The surface that this nanobody covers on hydrogenase maturation protease is made of helices and nearby loops, including the C-terminal tail. It offers leucine and methionine side chains to pack against, mixed with polar and charged groups.

The target sequence is MHVVVIAVGNDARGDDALGPMLLTRVTEAGFTGVKTQLEFQLQVEHALDLAGADLVLFIDAAHGLRHPCELQELEPARATPAFSHALAPEAVLAVLEQLEGHAPPSFQLSVRGERFGLGEALSPLAEEAFDHAWELLATLLSAPGLLAWRRLAGMHRH

The nanobody starts as DVQLVESGGGLVQPGGSLRLSCAASGFTFSDYFMGWFRQAPGKEREFIGTIFPKTGFAWYAVSEKGRFTISRDNSKNTLYLQMNSLRPEDTAVYYCARVNFSSDDWSYDYWGQGTLVTVSS

Modelled complex:
Amino acid sequence: MHVVVIAVGNDARGDDALGPMLLTRVTEAGFTGVKTQLEFQLQVEHALDLAGADLVLFIDAAHGLRHPCELQELEPARATPAFSHALAPEAVLAVLEQLEGHAPPSFQLSVRGERFGLGEALSPLAEEAFDHAWELLATLLSAPGLLAWRRLAGMHRH
Amino acid sequence: DVQLVESGGGLVQPGGSLRLSCAASGFTFSDYFMGWFRQAPGKEREFIGTIFPKTGFAWYAVSEKGRFTISRDNSKNTLYLQMNSLRPEDTAVYYCARVNFSSDDWSYDYWGQGTLVTVSS
């Protein structure tokens, strides 16, 4: 099982540090078969980093989430802006699909953040969200499997 | 010797509320996802939801309409199901179960014997 985990975020911008911090925990835990990558923004060339993966997980902080974290299965985008430097994960998957004829099963872990200002510390809301997100992330990576990830992504929160 | 024992079932009128408990023993409760299921007469066992080991975050089946709340108390080794706005179709035997992560998919390796909930006017 070859799993690629890509965190997107800037640790100098408040709660945007959630992704980088979670990825540091993944690296420290040393999960077998997991390759980690940290990016400030997704770009076209990152599609090649996903080639040959059995599962892909994108980690990103988001504001406006109702819950501490959300897990969603992704589909390659049908229309990708060709001139954009910052891409959504679905656009990166679409690029890979164009290059290789398929994309690996991919998921996004969205983690609730509140404030994203330059030089700001992690908010109390984000600290709580981090704990929930880490417990989910450690679960996903300790026994990675497409069926298990799809079951978790298919559940809902109140 | 893992044991799960449900309690708190009984007869309740439509619109009423009931809280079920699941007492756990024989394992480190705080290390495990736990789940609630129910089985109405003549029907297959239905998943209600699951709860994370440490944070207590609960996730529910897509069919769940927000009337049920799963919680846990790790200091008491007890899992709970709070059921509100009960209806006759909620009549079922309710089961708790322990999640097993030893495979590519979720499985449930230990089950309680169940507690009967009857919703009747």
């Amino acid at each position: 099982m070859h799993v690629v985990v890509i965190a997107v975020g800037n640790d100098a911008r408040g709660d945007d540090a959630l992704g980088p911090m979670l990825l540091t925990r993944v690296t420290e835990a040393g999960f077998t078969g997991v390759k980690t990558q940290l990016e400030f923004q997704l770009q076209v060339e990152h599609a090649l980093d996903l080639a040959g993966a059995d599962l892909v997980l994108f980690i990103d902080a988001a504001h406006g989430l109702r819950h501490p974290c959300e897990l969603q299965e992704l589909e390659p985008a049908r229309a990708t802006p060709a001139f954009s430097h910052a891409l959504a994960p679905e656009a990166v998957l679409a690029v890979l699909e164009q290059l290789e004829g398929h994309a690996p099963p991919s998921f996004q872990l969205s983690v609730r953040g509140e404030r994203f200002g330059l030089g700001e510390a992690l908010s109390p809301l984000a600290e709580e969200a981090f704990d929930h997100a880490w417990e989910l992330l450690a679960t996903l990576l300790s026994a990675p499997g497409l069926l298990a990830w799809r079951r978790l992504a298919g559940m809902h929160r109140h | 010797d893992v044991q799960l024992v449900e309690s708190g079932g009984g007869l309740v009128q439509p619109g009423g509320s009931l809280r079920l408990s699941c007492a756990a023993s024989g394992f480190t409760f705080s290390d495990y996802f736990m789940g609630w299921f129910r089985q109405a007469p003549g029907k297959e066992r239905e998943f209600i939801g699951t709860i994370f080991p440490k944070t207590g975050f609960a996730w529910y089946a897509v069919s769940e309409k927000g009337r049920f709340t799963i919680s846990r108390d790790n200091s008491k080794n007890t899992l709970y199901l709070q059921m509100n706005s009960l209806r006759p179709e909620d009549t079922a035997v309710y089961y708790c179960a322990r999640v097993n992560f030893s495979s590519d998919d979720w499985s449930y390796d230990y089950w309680g014997q169940g507690t009967l909930v009857t919703v009747s006017s």

All structures and binding outcomes here are computational estimates, and none has been measured. Residues are numbered sequentially along each chain, not by an antibody scheme.

In the starting model, the binder's CDR2 lies across the target helix bearing H132, E135 and L136, while CDR1 touches target T139. CDR3 meets the helix bearing A148, R151 and L152, and framework residues join CDR2 along the target's tail, M155 to H158. Each step modifies the parent sequence, meaning the best design so far.

## Step 1: F52Y, K54L, D104Y and W106Y

What happens when F52Y and K54L in CDR2 are combined with D104Y and W106Y in CDR3? The design ranks far worse and is set aside.

In the parent, F52 and K54 both touch target E135, D104 makes a backbone hydrogen bond with target A148, and W106 rests against target A148, R151 and L152. The variant cannot be placed reliably, and no single change can be blamed.

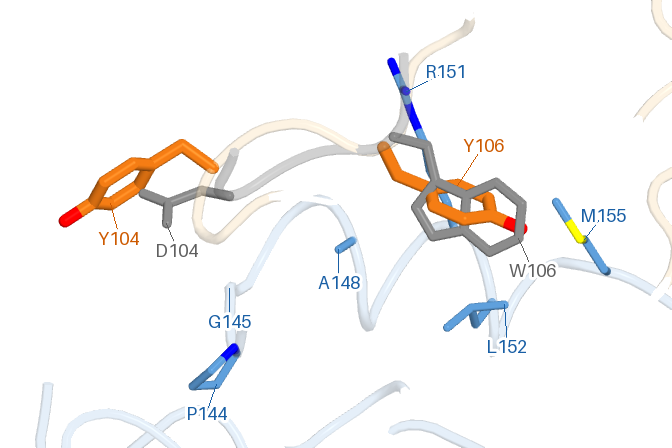
W106Y and D104Y near target A148, R151 and L152, with old side chains gray, new ones orange and target residues blue. These views use one predicted model apiece and draw its polar contacts as dashes; only those that persist from model to model count as bonds in the text.

## Step 2: D105I

How does D105I, which puts a hydrophobic side chain in CDR3, fare? It gives a far poorer predicted binder.

D105 lies against target L147 and forms a salt bridge with target R151. Isoleucine might suit the leucine but cannot pair with the arginine, so the lost charge may matter, though there is no dependable new pose to confirm it.

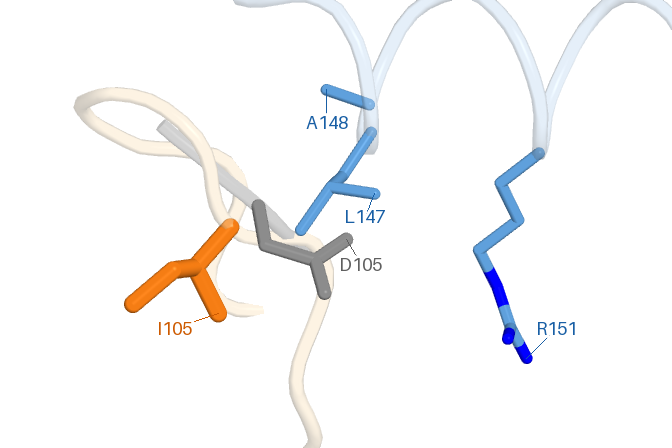
D105I beside target L147, A148 and R151.

## Step 3: D104R

What does reversing the neighboring charge with D104R do? The modelled interface deteriorates sharply.

D104 bonds to target A148 backbone to backbone, which arginine could also do, so that contact does not explain why the pose becomes uncertain. The extra length or positive charge may disturb CDR3.

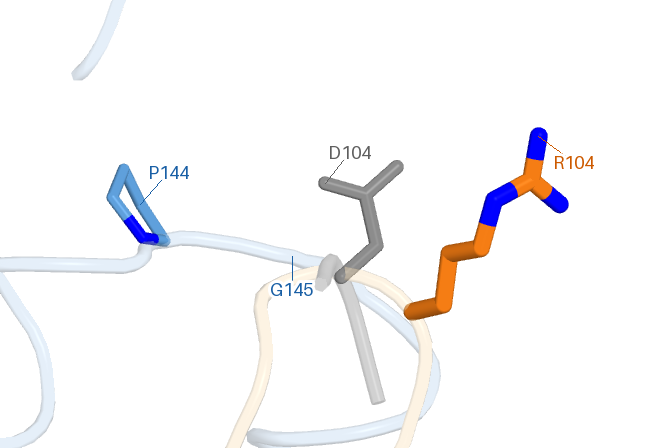
D104R with target P144 and G145.

## Step 4: F52N, F101T, S103G and D104V

What follows from F52N in CDR2 together with F101T, S103G and D104V in CDR3? This combination ranks far worse.

It removes the rings that cover target E135 and L136 (F52) and target T139 (F101), and alters the loop near target A143 and A148. Lost packing is a plausible cause, but no clear pose emerges and the changes cannot be separated.

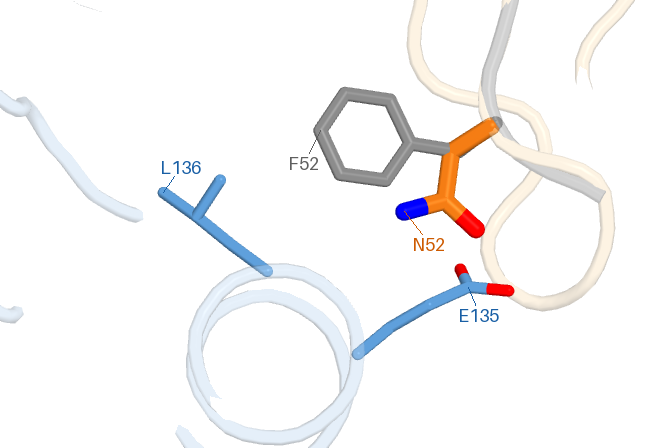
F52N near target E135 and L136, with the variant laid onto the parent's pose.

## Step 5: F52W

How does a larger aromatic side chain, F52W, compare? The result is a much poorer predicted binder.

The phenylalanine fits against target E135 and L136, whereas the tryptophan variant finds no convincing placement. Aromatic character alone seems insufficient at this CDR2 position, where size and shape probably count too.

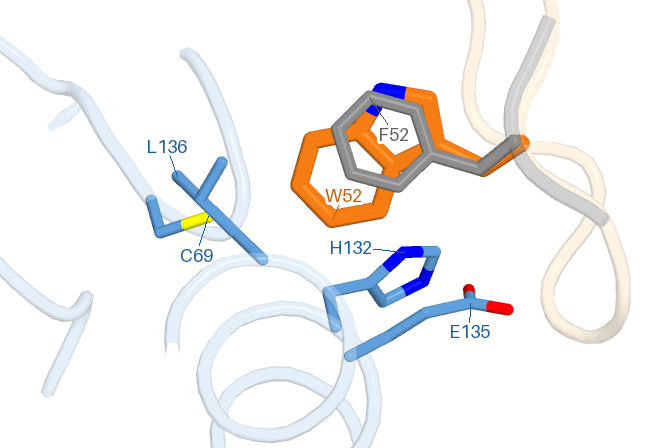
F52W among target H132, E135 and L136.

## Step 6: W59Q, F101H, S103T and D104Y

Where does W59Q in CDR2 lead when joined by F101H, S103T and D104Y in CDR3? The modelled interface deteriorates greatly.

W59 spans target L136, L152, M155 and R157, linking the helices to the tail. Glutamine offers much less nonpolar surface, and histidine makes the ring facing target T139 more polar. Any of the changes could contribute, and the new contacts are uncertain.

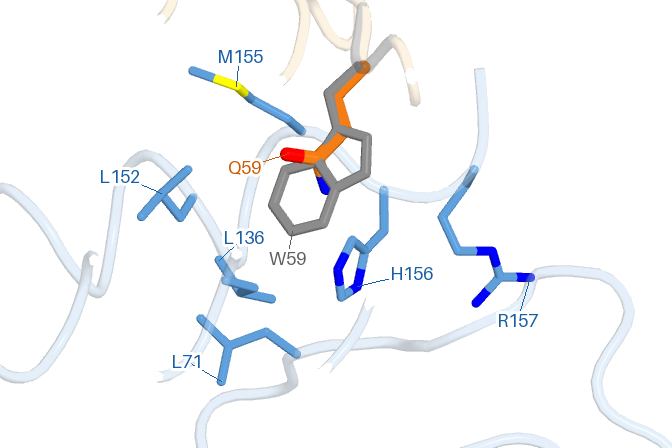
W59Q with target L136, L152, M155 and R157.

## Step 7: D105S

What about a small polar residue in CDR3, through D105S? It ranks worse than the parent sequence.

The pose is again unreliable, although the drop is smaller than with isoleucine. Both replacements give up the salt bridge to target R151, suggesting that polarity only partly substitutes for charge in this parent.

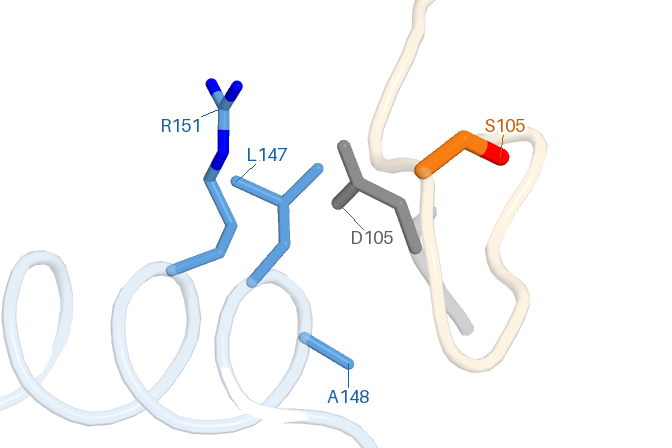
D105S beside target L147, A148 and R151.

## Step 8: F57K

How does CDR2 respond to F57K? The variant is a far poorer predicted binder.

F57 nestles against target P68, H132 and R157, all suitable partners for a flat ring. Lysine lacks that face and would bring positive charge near the arginine, which may be why no well-defined complex results.

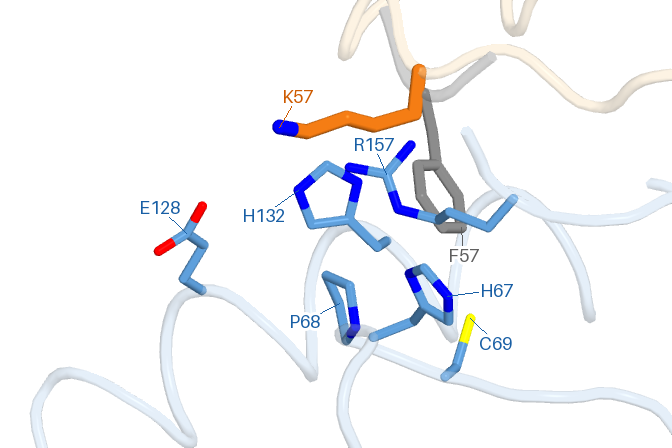
F57K among target P68, H132 and R157.

## Step 9: P53L

What is the effect of exchanging the CDR2 proline for leucine, P53L? The design ranks much worse.

P53 only grazes target E135, so direct contact hardly explains the loss of a reliable pose. Proline restricts the backbone, and it may hold its neighbors in position against the helix.

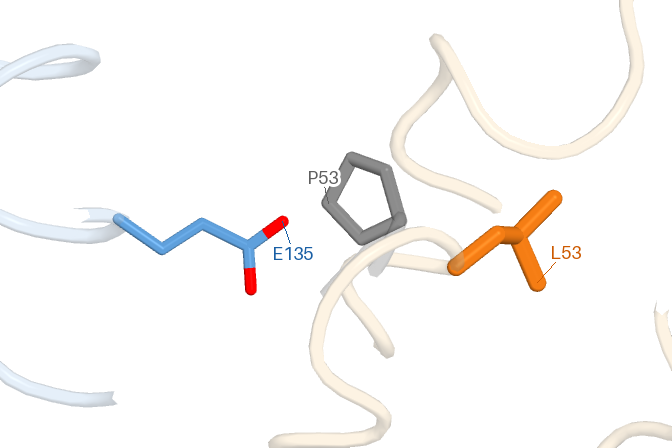
P53L near target E135, with the variant laid onto the parent's pose.

## Step 10: T55R

What does a long, positive side chain in CDR2 bring, with T55R? The modelled interface deteriorates severely.

T55 sits against target D131, H132 and E135, hydrogen bonding to E135 through both backbone and side chain. Arginine could in principle pair with these acids, yet the variant has no trustworthy placement. The site appears to prefer a compact hydrogen bond donor.

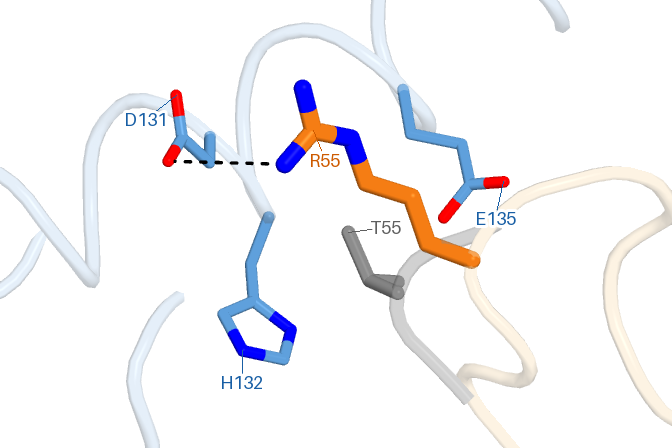
T55R facing target D131, H132 and E135.

## Step 11: S103R

And how does arginine fare in CDR3, as S103R? It makes a poorer predicted binder, so the starting design remains the parent sequence.

S103 merely brushes target A143, leaving little contact to lose. Bulk or charge may be awkward here, but the new pose is too uncertain to tell.

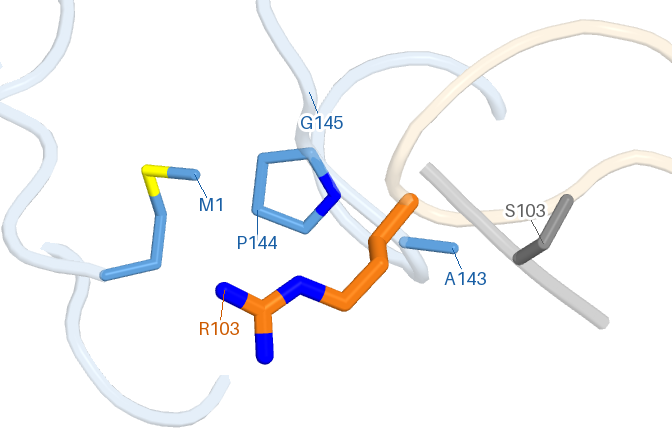
S103R near target A143, P144 and G145.

## Step 12: A58P

What comes of adding a proline to CDR2 with A58P? The design ranks better and becomes the parent sequence.

Alanine and proline alike only skim target R157, while binder V62 gains contact with target H156. Position 58 lies between F57 and W59, so a stiffer backbone may help present those rings to the target.

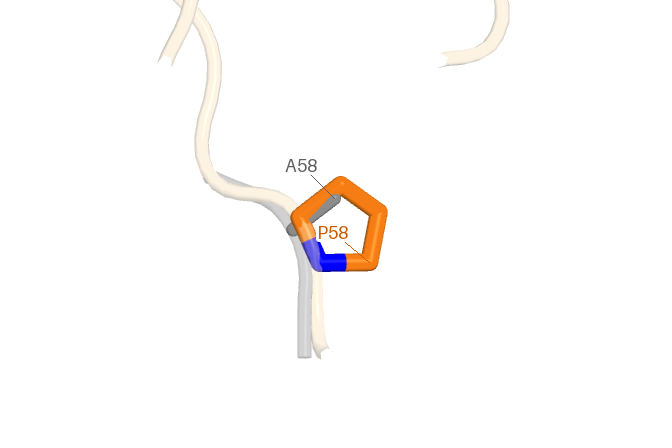
A58P, with no target residue close enough to be drawn.

## Step 13: F101N

With A58P in place, what does F101N in CDR3 do? The modelled interface deteriorates, and the change is dropped.

Phenylalanine leans on target T139, whereas asparagine scarcely reaches target A143. Binder T55 gains packing against target D131, but V62 leaves target H156 and D105 loses its salt bridge to target R151. The ring may help seat the whole loop.

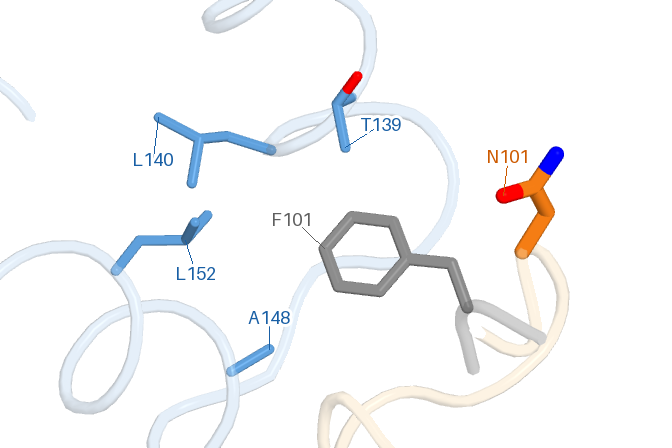
F101N with target T139, A148 and L152.

## Step 14: W106F

How does a smaller ring in CDR3, W106F, compare? It ranks about the same, and the parent sequence stays.

Tryptophan contacts target A148, R151 and L152, while phenylalanine contacts R151, L152 and M155. Binder F101 also reaches target L152, and P53 loses its packing against target E135. These gains and losses seem to balance.

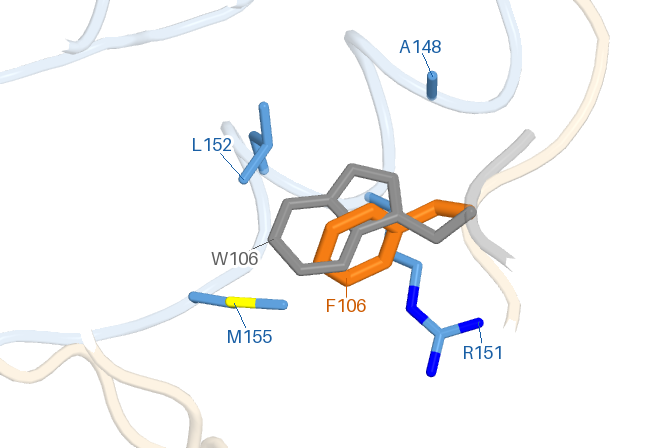
W106F among target A148, R151, L152 and M155.

## Step 15: F52Y, F101K, S102V and D105M

What results from F52Y in CDR2 with F101K, S102V and D105M in CDR3? Together they make a far poorer predicted binder.

The changes add a hydroxyl to the ring beside target L136, replace the ring on target T139 with a charged chain, and remove the acid paired with target R151. S102 has no consistent contact to lose. No credible pose emerges, and the individual effects remain unknown.

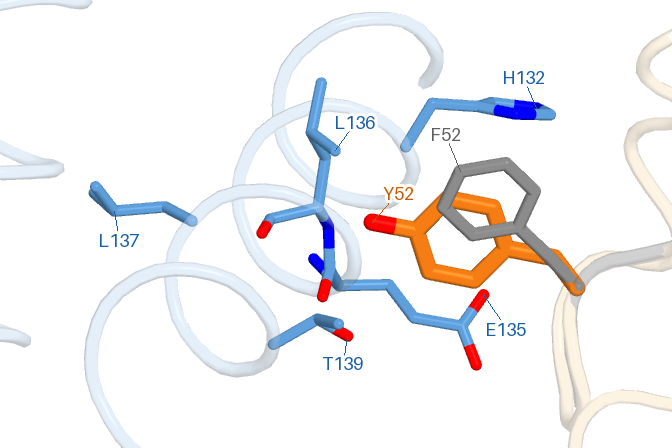
F52Y near target E135, L136 and T139, with the variant laid onto the parent's pose.

## Step 16: F52D

What if CDR2 takes an acid instead, with F52D? The design ranks far worse.

Aspartate removes the nonpolar cover from target L136 and would put negative charge beside target E135, and the binder's placement becomes doubtful. Together with F52W, this suggests that the site favors phenylalanine's particular shape and nonpolar surface.

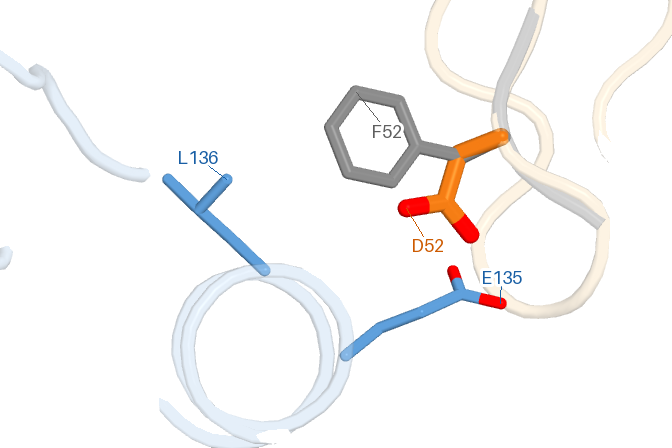
F52D near target E135 and L136, with the variant laid onto the parent's pose.

## Step 17: F33H

How does a polar ring in CDR1, F33H, affect things? The modelled interface improves, and F33H joins A58P in the parent sequence.

Histidine keeps phenylalanine's packing against target T139 and adds a hydrogen bond to it, plausibly a better match for a side chain with both methyl and hydroxyl groups. Elsewhere, binder A61 gains a backbone hydrogen bond to target H156 as V62 loses contact there, and W106 reaches target M155.

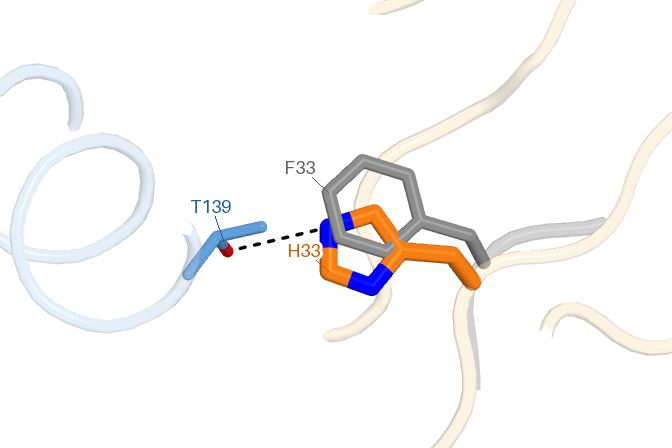
F33H beside target T139.

## Step 18: N100D, W106F, S107A and D109N

What do N100D, W106F, S107A and D109N, all in CDR3, do together? They give a better predicted binder, and all are kept.

N100 has no stable contact, while D100 lightly touches target R151. The ring at 106 moves from target A148, L152 and M155 to R151, and positions 107 and 109 still make no steady contact. Binder F101 and S103 gain backbone hydrogen bonds to R151, and F101 reaches target M155. In exchange, W59 loses target L152, D104 its bond with target A148, and D105 its packing against target L147.

The loop seems to regroup around the arginine, perhaps helped by the new acid. W106F alone makes little difference in an earlier parent, and no single change can be credited here.

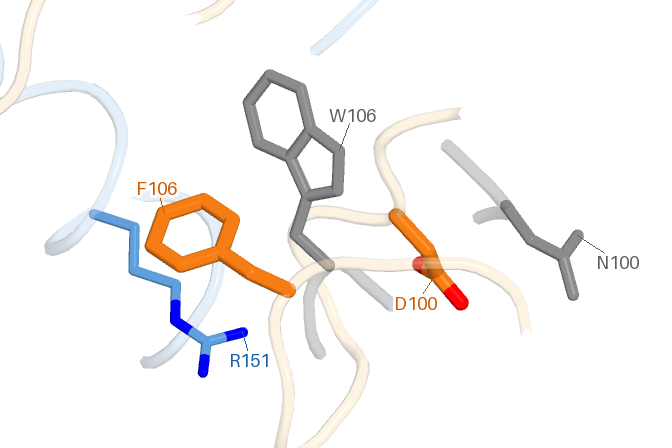
W106F and N100D around target R151, with the old binder laid onto the new pose.

## What the target wants

The best design overall carries F33H, A58P, N100D, W106F, S107A and D109N. It ranks far better than the start, and its interface is predicted with confidence.

Its sequence is DVQLVESGGGLVQPGGSLRLSCAASGFTFSDYHMGWFRQAPGKEREFIGTIFPKTGFPWYAVSEKGRFTISRDNSKNTLYLQMNSLRPEDTAVYYCARVDFSSDDFAYNYWGQGTLVTVSS

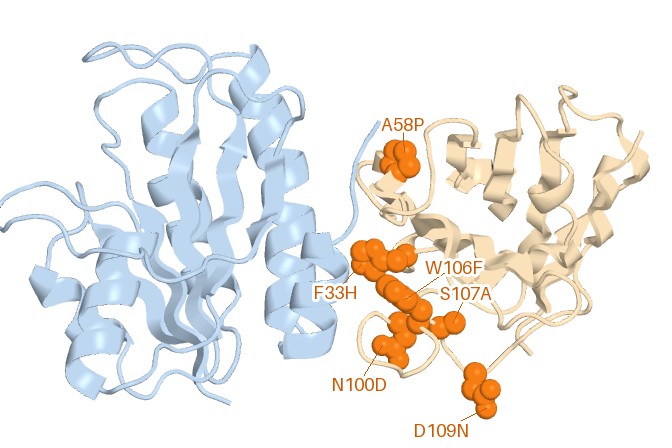
The whole final complex, with the target pale blue, the binder pale orange and side chains that differ from the start as orange spheres.

The predictions favor aromatic binder residues over the target's nonpolar patches: F52 on L136 and L152, F57 by P68 and H132, W59 on L136 and M155, and F101 across T139, A148, L152 and M155. They also favor closely fitting polar partners, with T55 at target E135 and H33 at target T139, and proline at binder positions 53 and 58. Framework backbone hydrogen bonds hold target H156.

Around target R151, the favored CDR3 supplies backbone hydrogen bonds, a ring at 106 and nearby aspartates, although the original D105 salt bridge is not among the final contacts. The predictions argue against resizing F52, swapping F57 or F101 for polar side chains, replacing D105 with a neutral residue, or placing arginine at binder positions 55, 103 or 104.